# Fitting a nanobody to a Lentimicrobium DUF4174 protein

Target, a DUF4174 domain-containing protein from Lentimicrobium: MKALVFVFLIIFYSGMNGIAQNRIQGWNTEKITSIQVELTSPDSETEIYIFNTKQDIDTIISFLKNIDFRELNGNSIDAEVQKNNWKCKIVFQGQRDQVYLYKKSGCVGKTSFLIDDNVIENFRIMVEELLSKAQ

Starting nanobody: QVQLQESGGGLVQAGGSLRLSCAASGTTSSIRSAGWYRQAPGKEREFVATIFATGFAFYADSVKGRFTISRDNAKNTVYLQMNSLKPEDTAVYYCAVIFEDERGPRYWGQGTQVTVSS

Co-folded model of the target and the binder:
Amino acid sequence: MKALVFVFLIIFYSGMNGIAQNRIQGWNTEKITSIQVELTSPDSETEIYIFNTKQDIDTIISFLKNIDFRELNGNSIDAEVQKNNWKCKIVFQGQRDQVYLYKKSGCVGKTSFLIDDNVIENFRIMVEELLSKAQ
Amino acid sequence: QVQLQESGGGLVQAGGSLRLSCAASGTTSSIRSAGWYRQAPGKEREFVATIFATGFAFYADSVKGRFTISRDNAKNTVYLQMNSLKPEDTAVYYCAVIFEDERGPRYWGQGTQVTVSS
Repeated sequence: MKALVFVFLIIFYSGMNGIAQNRIQGWNTEKITSIQVELTSPDSETEIYIFNTKQDIDTIISFLKNIDFRELNGNSIDAEVQKNNWKCKIVFQGQRDQVYLYKKSGCVGKTSFLIDDNVIENFRIMVEELLSKAQ
Repeated sequence: QVQLQESGGGLVQAGGSLRLSCAASGTTSSIRSAGWYRQAPGKEREFVATIFATGFAFYADSVKGRFTISRDNAKNTVYLQMNSLKPEDTAVYYCAVIFEDERGPRYWGQGTQVTVSS
């Protein structure tokens, strides 16, 4: 009991400091049959990509599961920063919640979080990898 | 021409460890992102791990906590440390690399066999 409770409390405490709010880790990824990625550039041009292979879906979901989503603590998402930077909307066939990624923030469903500055750039790089052909 | 040379595969008992290496040659560009994929006989190639130039890394659920991807920029080399190996990890492992050239192609290695016996 004590050892199990201690391990559970450590995991729960870490989650309460941000990691527990990565609800994507609890998703049933076997039900996800396609992923739509909308990338909007700083100059407001949007491109839409559809991923429907198991390999691509697994890669995208694995990326999202590794994002450190942290609580906002009432301090804001700078609208000017978002306006002048890339934005990403991710929609899943088989999962109700959508994911949004911005320069310093993101949303999972209706809940907003802080994320590291480099997450959206790394996500864009991953999308390029998935779209590239082998050389 | 860019070439990726994988090494470090082999036969290992369940519970054992292996370290895969992927050395890039034929370019002066730094690695922007690198990853490992694997393919077992009769199955589709699946994602294993990726690391970016920033140090951000992510893993497939099946290997998280057991595998660690890392990089040595001075050697232009990417590694996959595989611990607590299981028979289900048996596959040909491929590295894939994108270099800092904007929108450059992804390069693939030839693959290295990993076999985990029970």

The target site comprises helical stretches around Gln55–Asn66 and Asn122–Glu129, plus the tail ending at Gln135. Numbering is sequential along each chain, not by antibody convention. All structures and binding effects here are computed, not measured. Each trial edits the incumbent, the best binder so far.

## Trial 1

Problem: Binder Gly104 and Pro105 sit in CDR3, and the starting design has no reliable pose. Is predicted binding lower or higher after G104R and P105N?

Solution: Much higher, making this the incumbent. Arg104 pairs backbones with target Lys133, and Asn105 hydrogen-bonds to Gln135. Replacing glycine and proline may reshape the loop to follow the tail, though neither edit is tested alone.

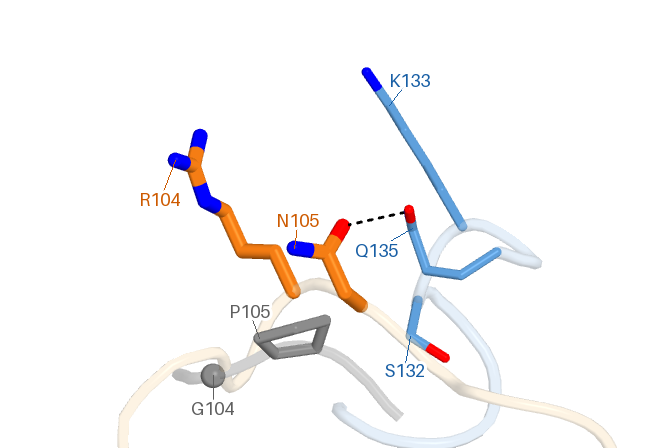
G104R and P105N near target Ser132, Lys133 and Gln135, with old side chains gray, new ones orange and target residues blue. Only one of the repeated predictions is pictured each time, with dashes for its possible hydrogen bonds; the discussion ignores those that don't recur across predictions.

## Trial 2

Problem: CDR3's Arg106 hydrogen-bonds to target Glu129, Ser132, Lys133 and Gln135. Which way does computed affinity move with R106Q?

Solution: Sharply downward. Gln106 only grazes Glu129 and Lys133, and binder residues 104 and 105 lose their bonds to the tail. Arginine's reach and charge probably anchor the loop.

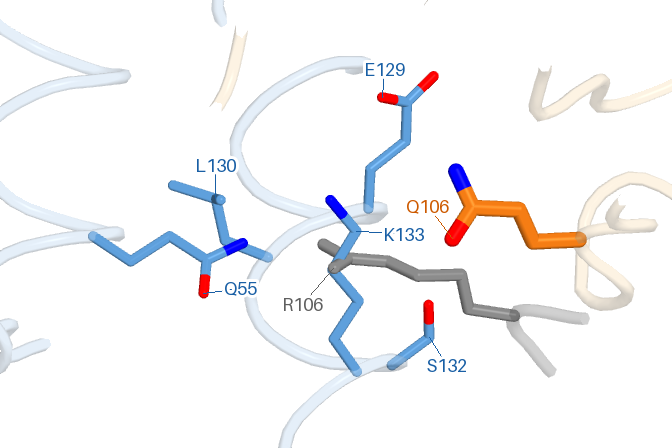
R106Q with target Glu129, Ser132 and Lys133.

## Trial 3

Problem: CDR1's Ser33 brushes target Ile125 and Glu129. Is S33Q expected to enhance or reduce affinity?

Solution: It is expected to reduce it greatly. No dependable pose remains, perhaps because a longer side chain crowds the helix.

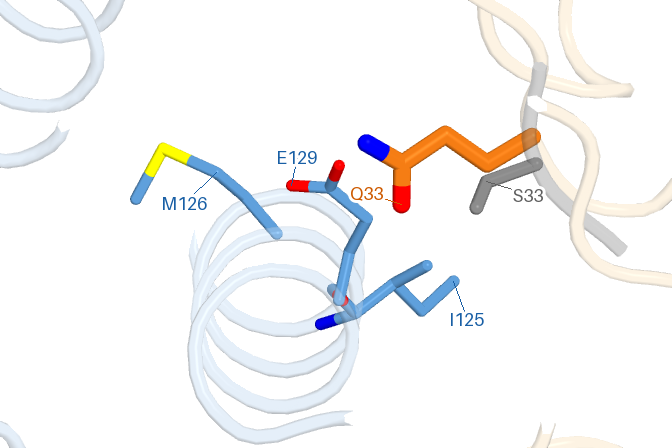
S33Q with target Ile125, Met126 and Glu129.

## Trial 4

Problem: In CDR3, Arg103 rests on target Glu128 and Arg104 pairs backbones with Lys133. How do R103N and R104Y alter modelled recognition?

Solution: It worsens greatly, leaving no convincing pose. Removing positive charge near an acidic patch may contribute, but the edits cannot be judged separately.

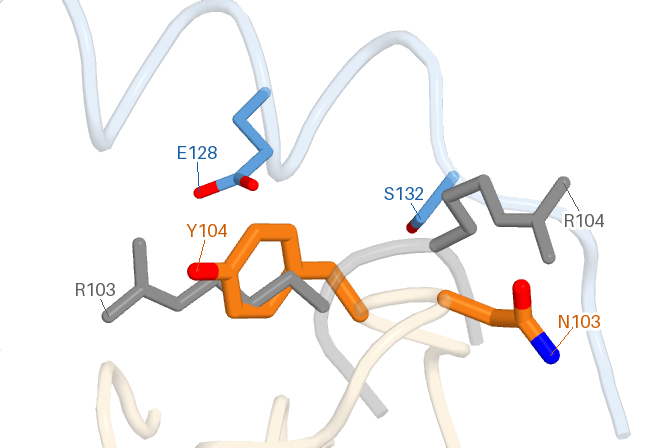
R103N and R104Y, overlaid on the earlier pose, near target Glu128 and Ser132.

## Trial 5

Problem: Binder Arg103 still lies against target Glu128. Is R103Q alone a predicted gain-of-affinity substitution?

Solution: No, predicted affinity falls. Gln103 scarcely reaches Glu128, suggesting that this contact contributes in this incumbent.

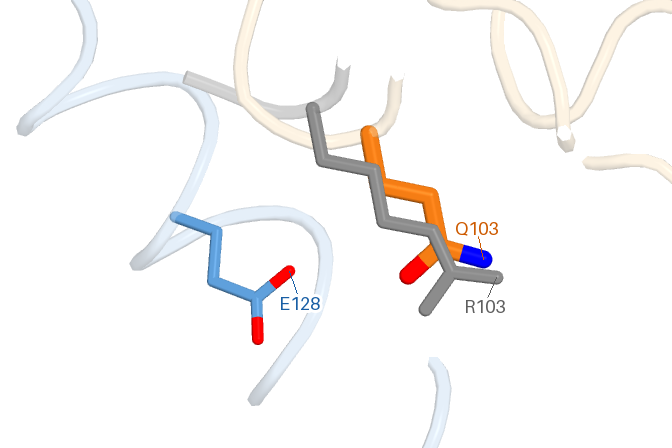
R103Q beside target Glu128.

## Trial 6

Problem: CDR3's Ile98 presses against target Glu129. Is predicted binding lower or higher after I98T?

Solution: Higher, and the edit is kept. Thr98 only skims Glu129 and Ser132. Binder Arg45 now meets target Gln55 and Arg104 meets Leu131, although Arg106 loses its bond to Glu129's backbone. A smaller, polar residue probably suits this charged neighbourhood.

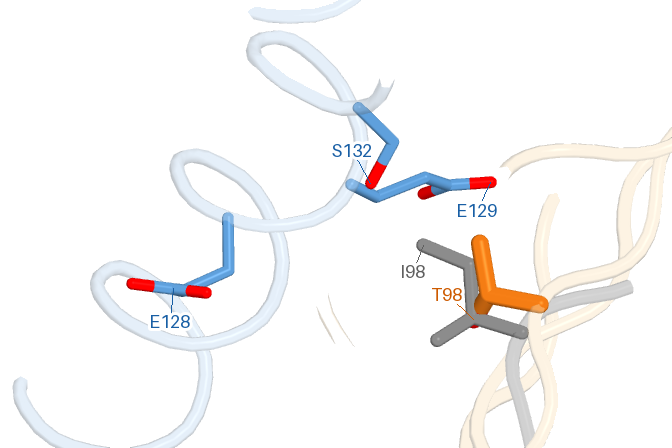
I98T with target Glu128, Glu129 and Ser132.

## Trial 7

Problem: CDR2's Phe52 lies on target Ile125 and Met126. Which way does computed affinity move with F52W?

Solution: Downward. Trp52 adds contacts with Phe63 and Asn122 and a hydrogen bond to Glu129, while binder Arg104 leaves target Leu131. The larger ring may shift the binder, offsetting its local gains.

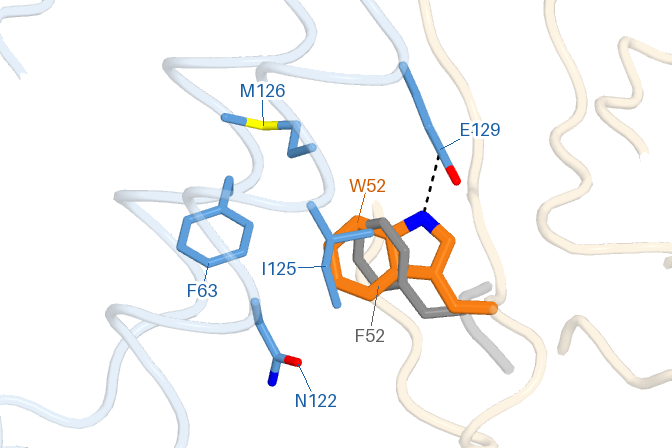
F52W with target Phe63, Asn122, Ile125, Met126 and Glu129.

## Trial 8

Problem: Binder Thr98 lightly touches target Glu129 and Ser132. Is T98K expected to enhance or reduce affinity?

Solution: A large reduction is expected. Lys98 forms a salt bridge with Glu128, but binder Arg104 releases the tail and Arg45 leaves target Gln55. Accommodating lysine's length seems to cost more than its charge repays.

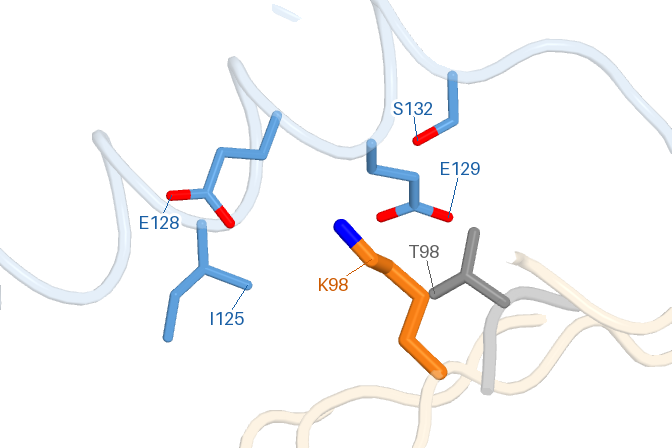
T98K with target Ile125, Glu128, Glu129 and Ser132.

## Trial 9

Problem: In CDR2, Phe56 contacts target Phe63 and Asn122, while Phe58 covers Thr59, Ser62, Phe63, Asn66 and Met126. How do F56I and F58Y alter modelled recognition?

Solution: It becomes much worse. Ile56 loses Phe63 and Tyr58 loses Met126. Despite new hydrogen bonds elsewhere, poorer hydrophobic packing is a likely cause, with either edit possibly responsible.

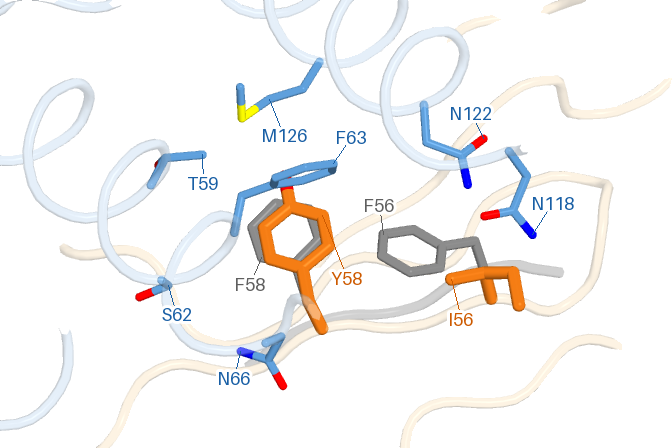
F56I and F58Y with target Phe63, Asn66, Asn122 and Met126.

## Trial 10

Problem: Binder Phe58 spans target Phe63, Met126 and their neighbours, and Thr98 skims Glu129 and Ser132. Are F58N and T98Y together predicted to gain affinity?

Solution: No, predicted affinity drops steeply and the pose becomes uncertain. Losing the ring at 58, adding bulk at 98, or both could explain it.

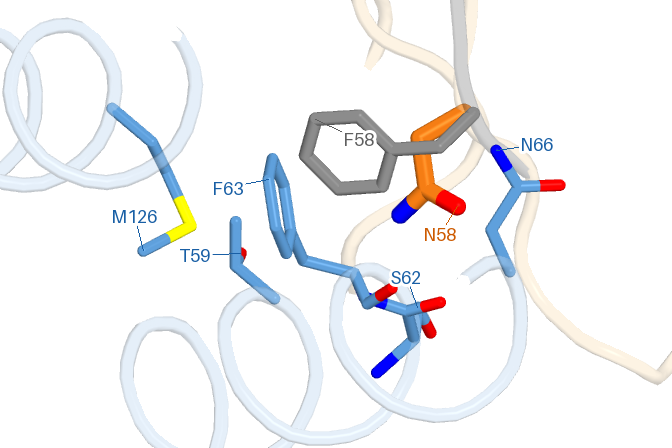
F58N, overlaid on the earlier pose, with target Phe63, Asn66 and Met126.

## Trial 11

Problem: Binder Phe58 bridges both target helices. Is predicted binding lower or higher after F58L alone?

Solution: Much lower. Leu58 keeps Phe63 and Asn66 but misses Thr59, Ser62 and Met126. Hydrophobicity alone appears insufficient without the broad, flat ring.

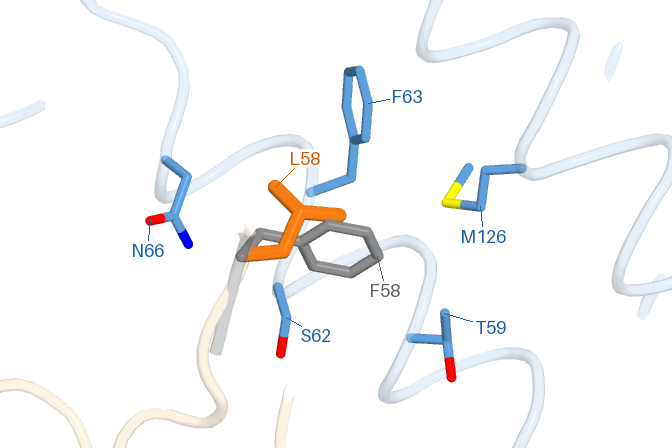
F58L with target Thr59, Ser62, Phe63, Asn66 and Met126.

## Trial 12

Problem: In this incumbent, binder Arg103 only brushes target Glu128. Which way does computed affinity move with R103Y?

Solution: It essentially stays put, and the incumbent stands. Tyr103 grazes Glu128 and Ser132. Positive charge seems dispensable here, although glutamine fared worse when this contact was closer.

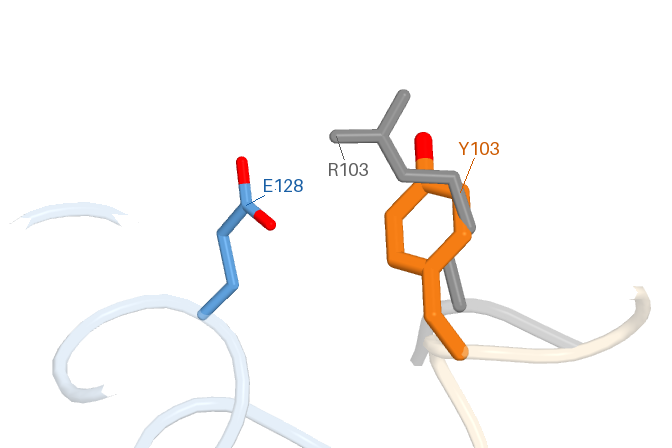
R103Y beside target Glu128.

## Trial 13

Problem: CDR2's Ala53 makes no lasting target contact. Is A53S expected to enhance or reduce affinity?

Solution: A large enhancement is expected, and this becomes the incumbent. Ser53 also stays clear of the target, yet binder Ser33 now hydrogen-bonds to target Glu129, and Arg45 to Gln55. The effect may come through loop shape; direct contacts do not explain it.

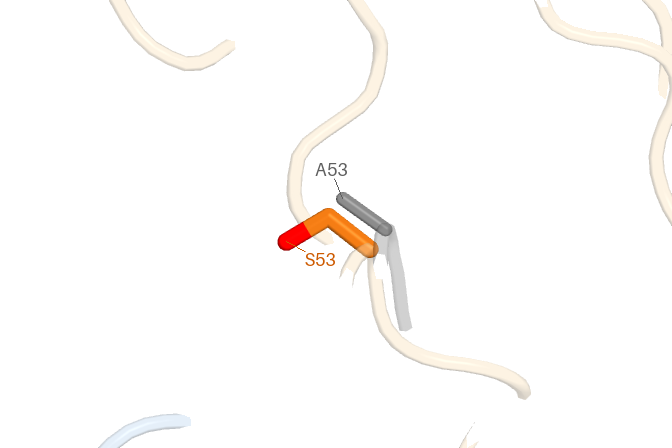
A53S, with no target residue close enough to draw.

## Trial 14

Problem: With Ser53 beside it, binder Phe52 contacts target Asn122, Ile125 and Met126. How does F52W alter modelled recognition now?

Solution: It worsens greatly. Trp52 again reaches Phe63 and bonds to Glu129, but hydrogen bonds from binder Arg45 to target Gln55 and from Thr54 to Asn122 vanish. The extra bulk again seems to displace other contacts.

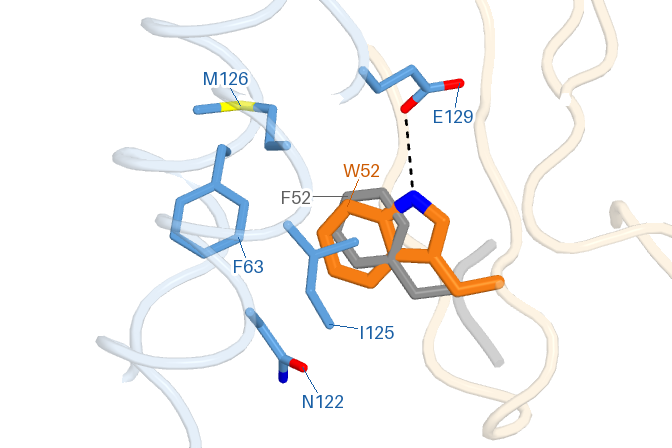
F52W with target Phe63, Asn122, Ile125, Met126 and Glu129.

## Trial 15

Problem: Binder Ser33 hydrogen-bonds to target Glu129, while Arg106 forms a salt bridge with it and pairs backbones with Lys133 and Gln135. Are S33H and R106S together predicted to gain affinity?

Solution: No, predicted affinity falls sharply, with no trustworthy pose. Both of these Glu129 partners change, and earlier single edits suggest either loss could matter.

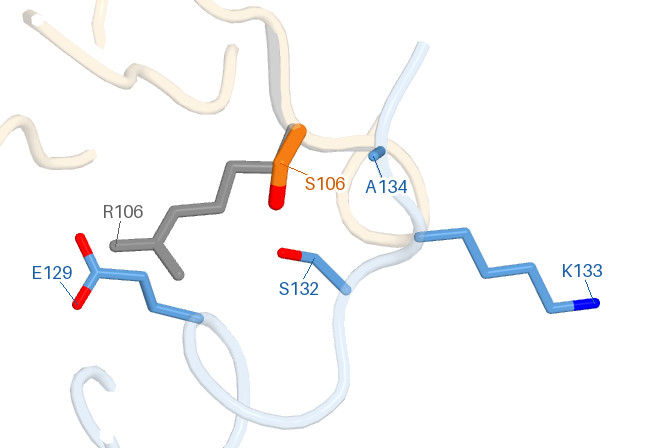
R106S, overlaid on the earlier pose, with target Glu129, Ser132, Lys133 and Ala134.

## The final design

The best design carries A53S, I98T, G104R and P105N, and is predicted to bind far better than the start, with a confidently modelled interface.

Final sequence: QVQLQESGGGLVQAGGSLRLSCAASGTTSSIRSAGWYRQAPGKEREFVATIFSTGFAFYADSVKGRFTISRDNAKNTVYLQMNSLKPEDTAVYYCAVTFEDERRNRYWGQGTQVTVSS

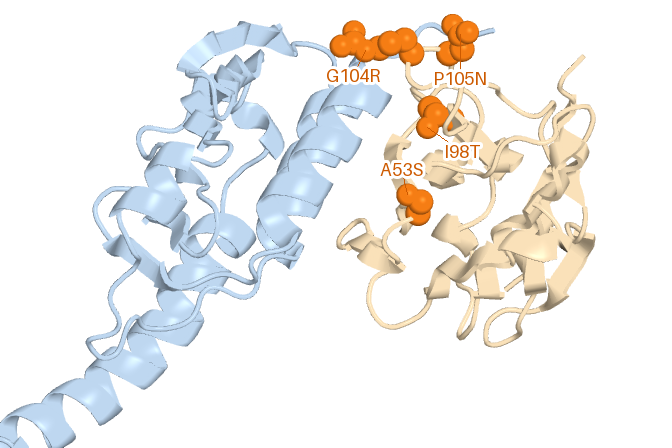
The final complex, with the target pale blue, the binder pale orange and changed side chains as orange spheres.

## What this target wants

The predictions favor phenylalanines at binder positions 52, 56 and 58, covering target Phe63, Ile125 and Met126, though 56 is never tested alone. Target Glu129 suits a small serine at 33 and an arginine at 106, while the CDR3 backbone at 104 and 106 pairs with the tail and Asn105 bonds to Gln135. Small polar residues are favored at 53 and 98. Binder Arg32 and Asp61 add untested salt bridges to target Glu128 and Lys65.

The predictions discourage enlarging 33, 52 or 98, shortening 106, or removing the ring at 58. An added hydrogen bond or salt bridge need not help when contacts elsewhere are lost.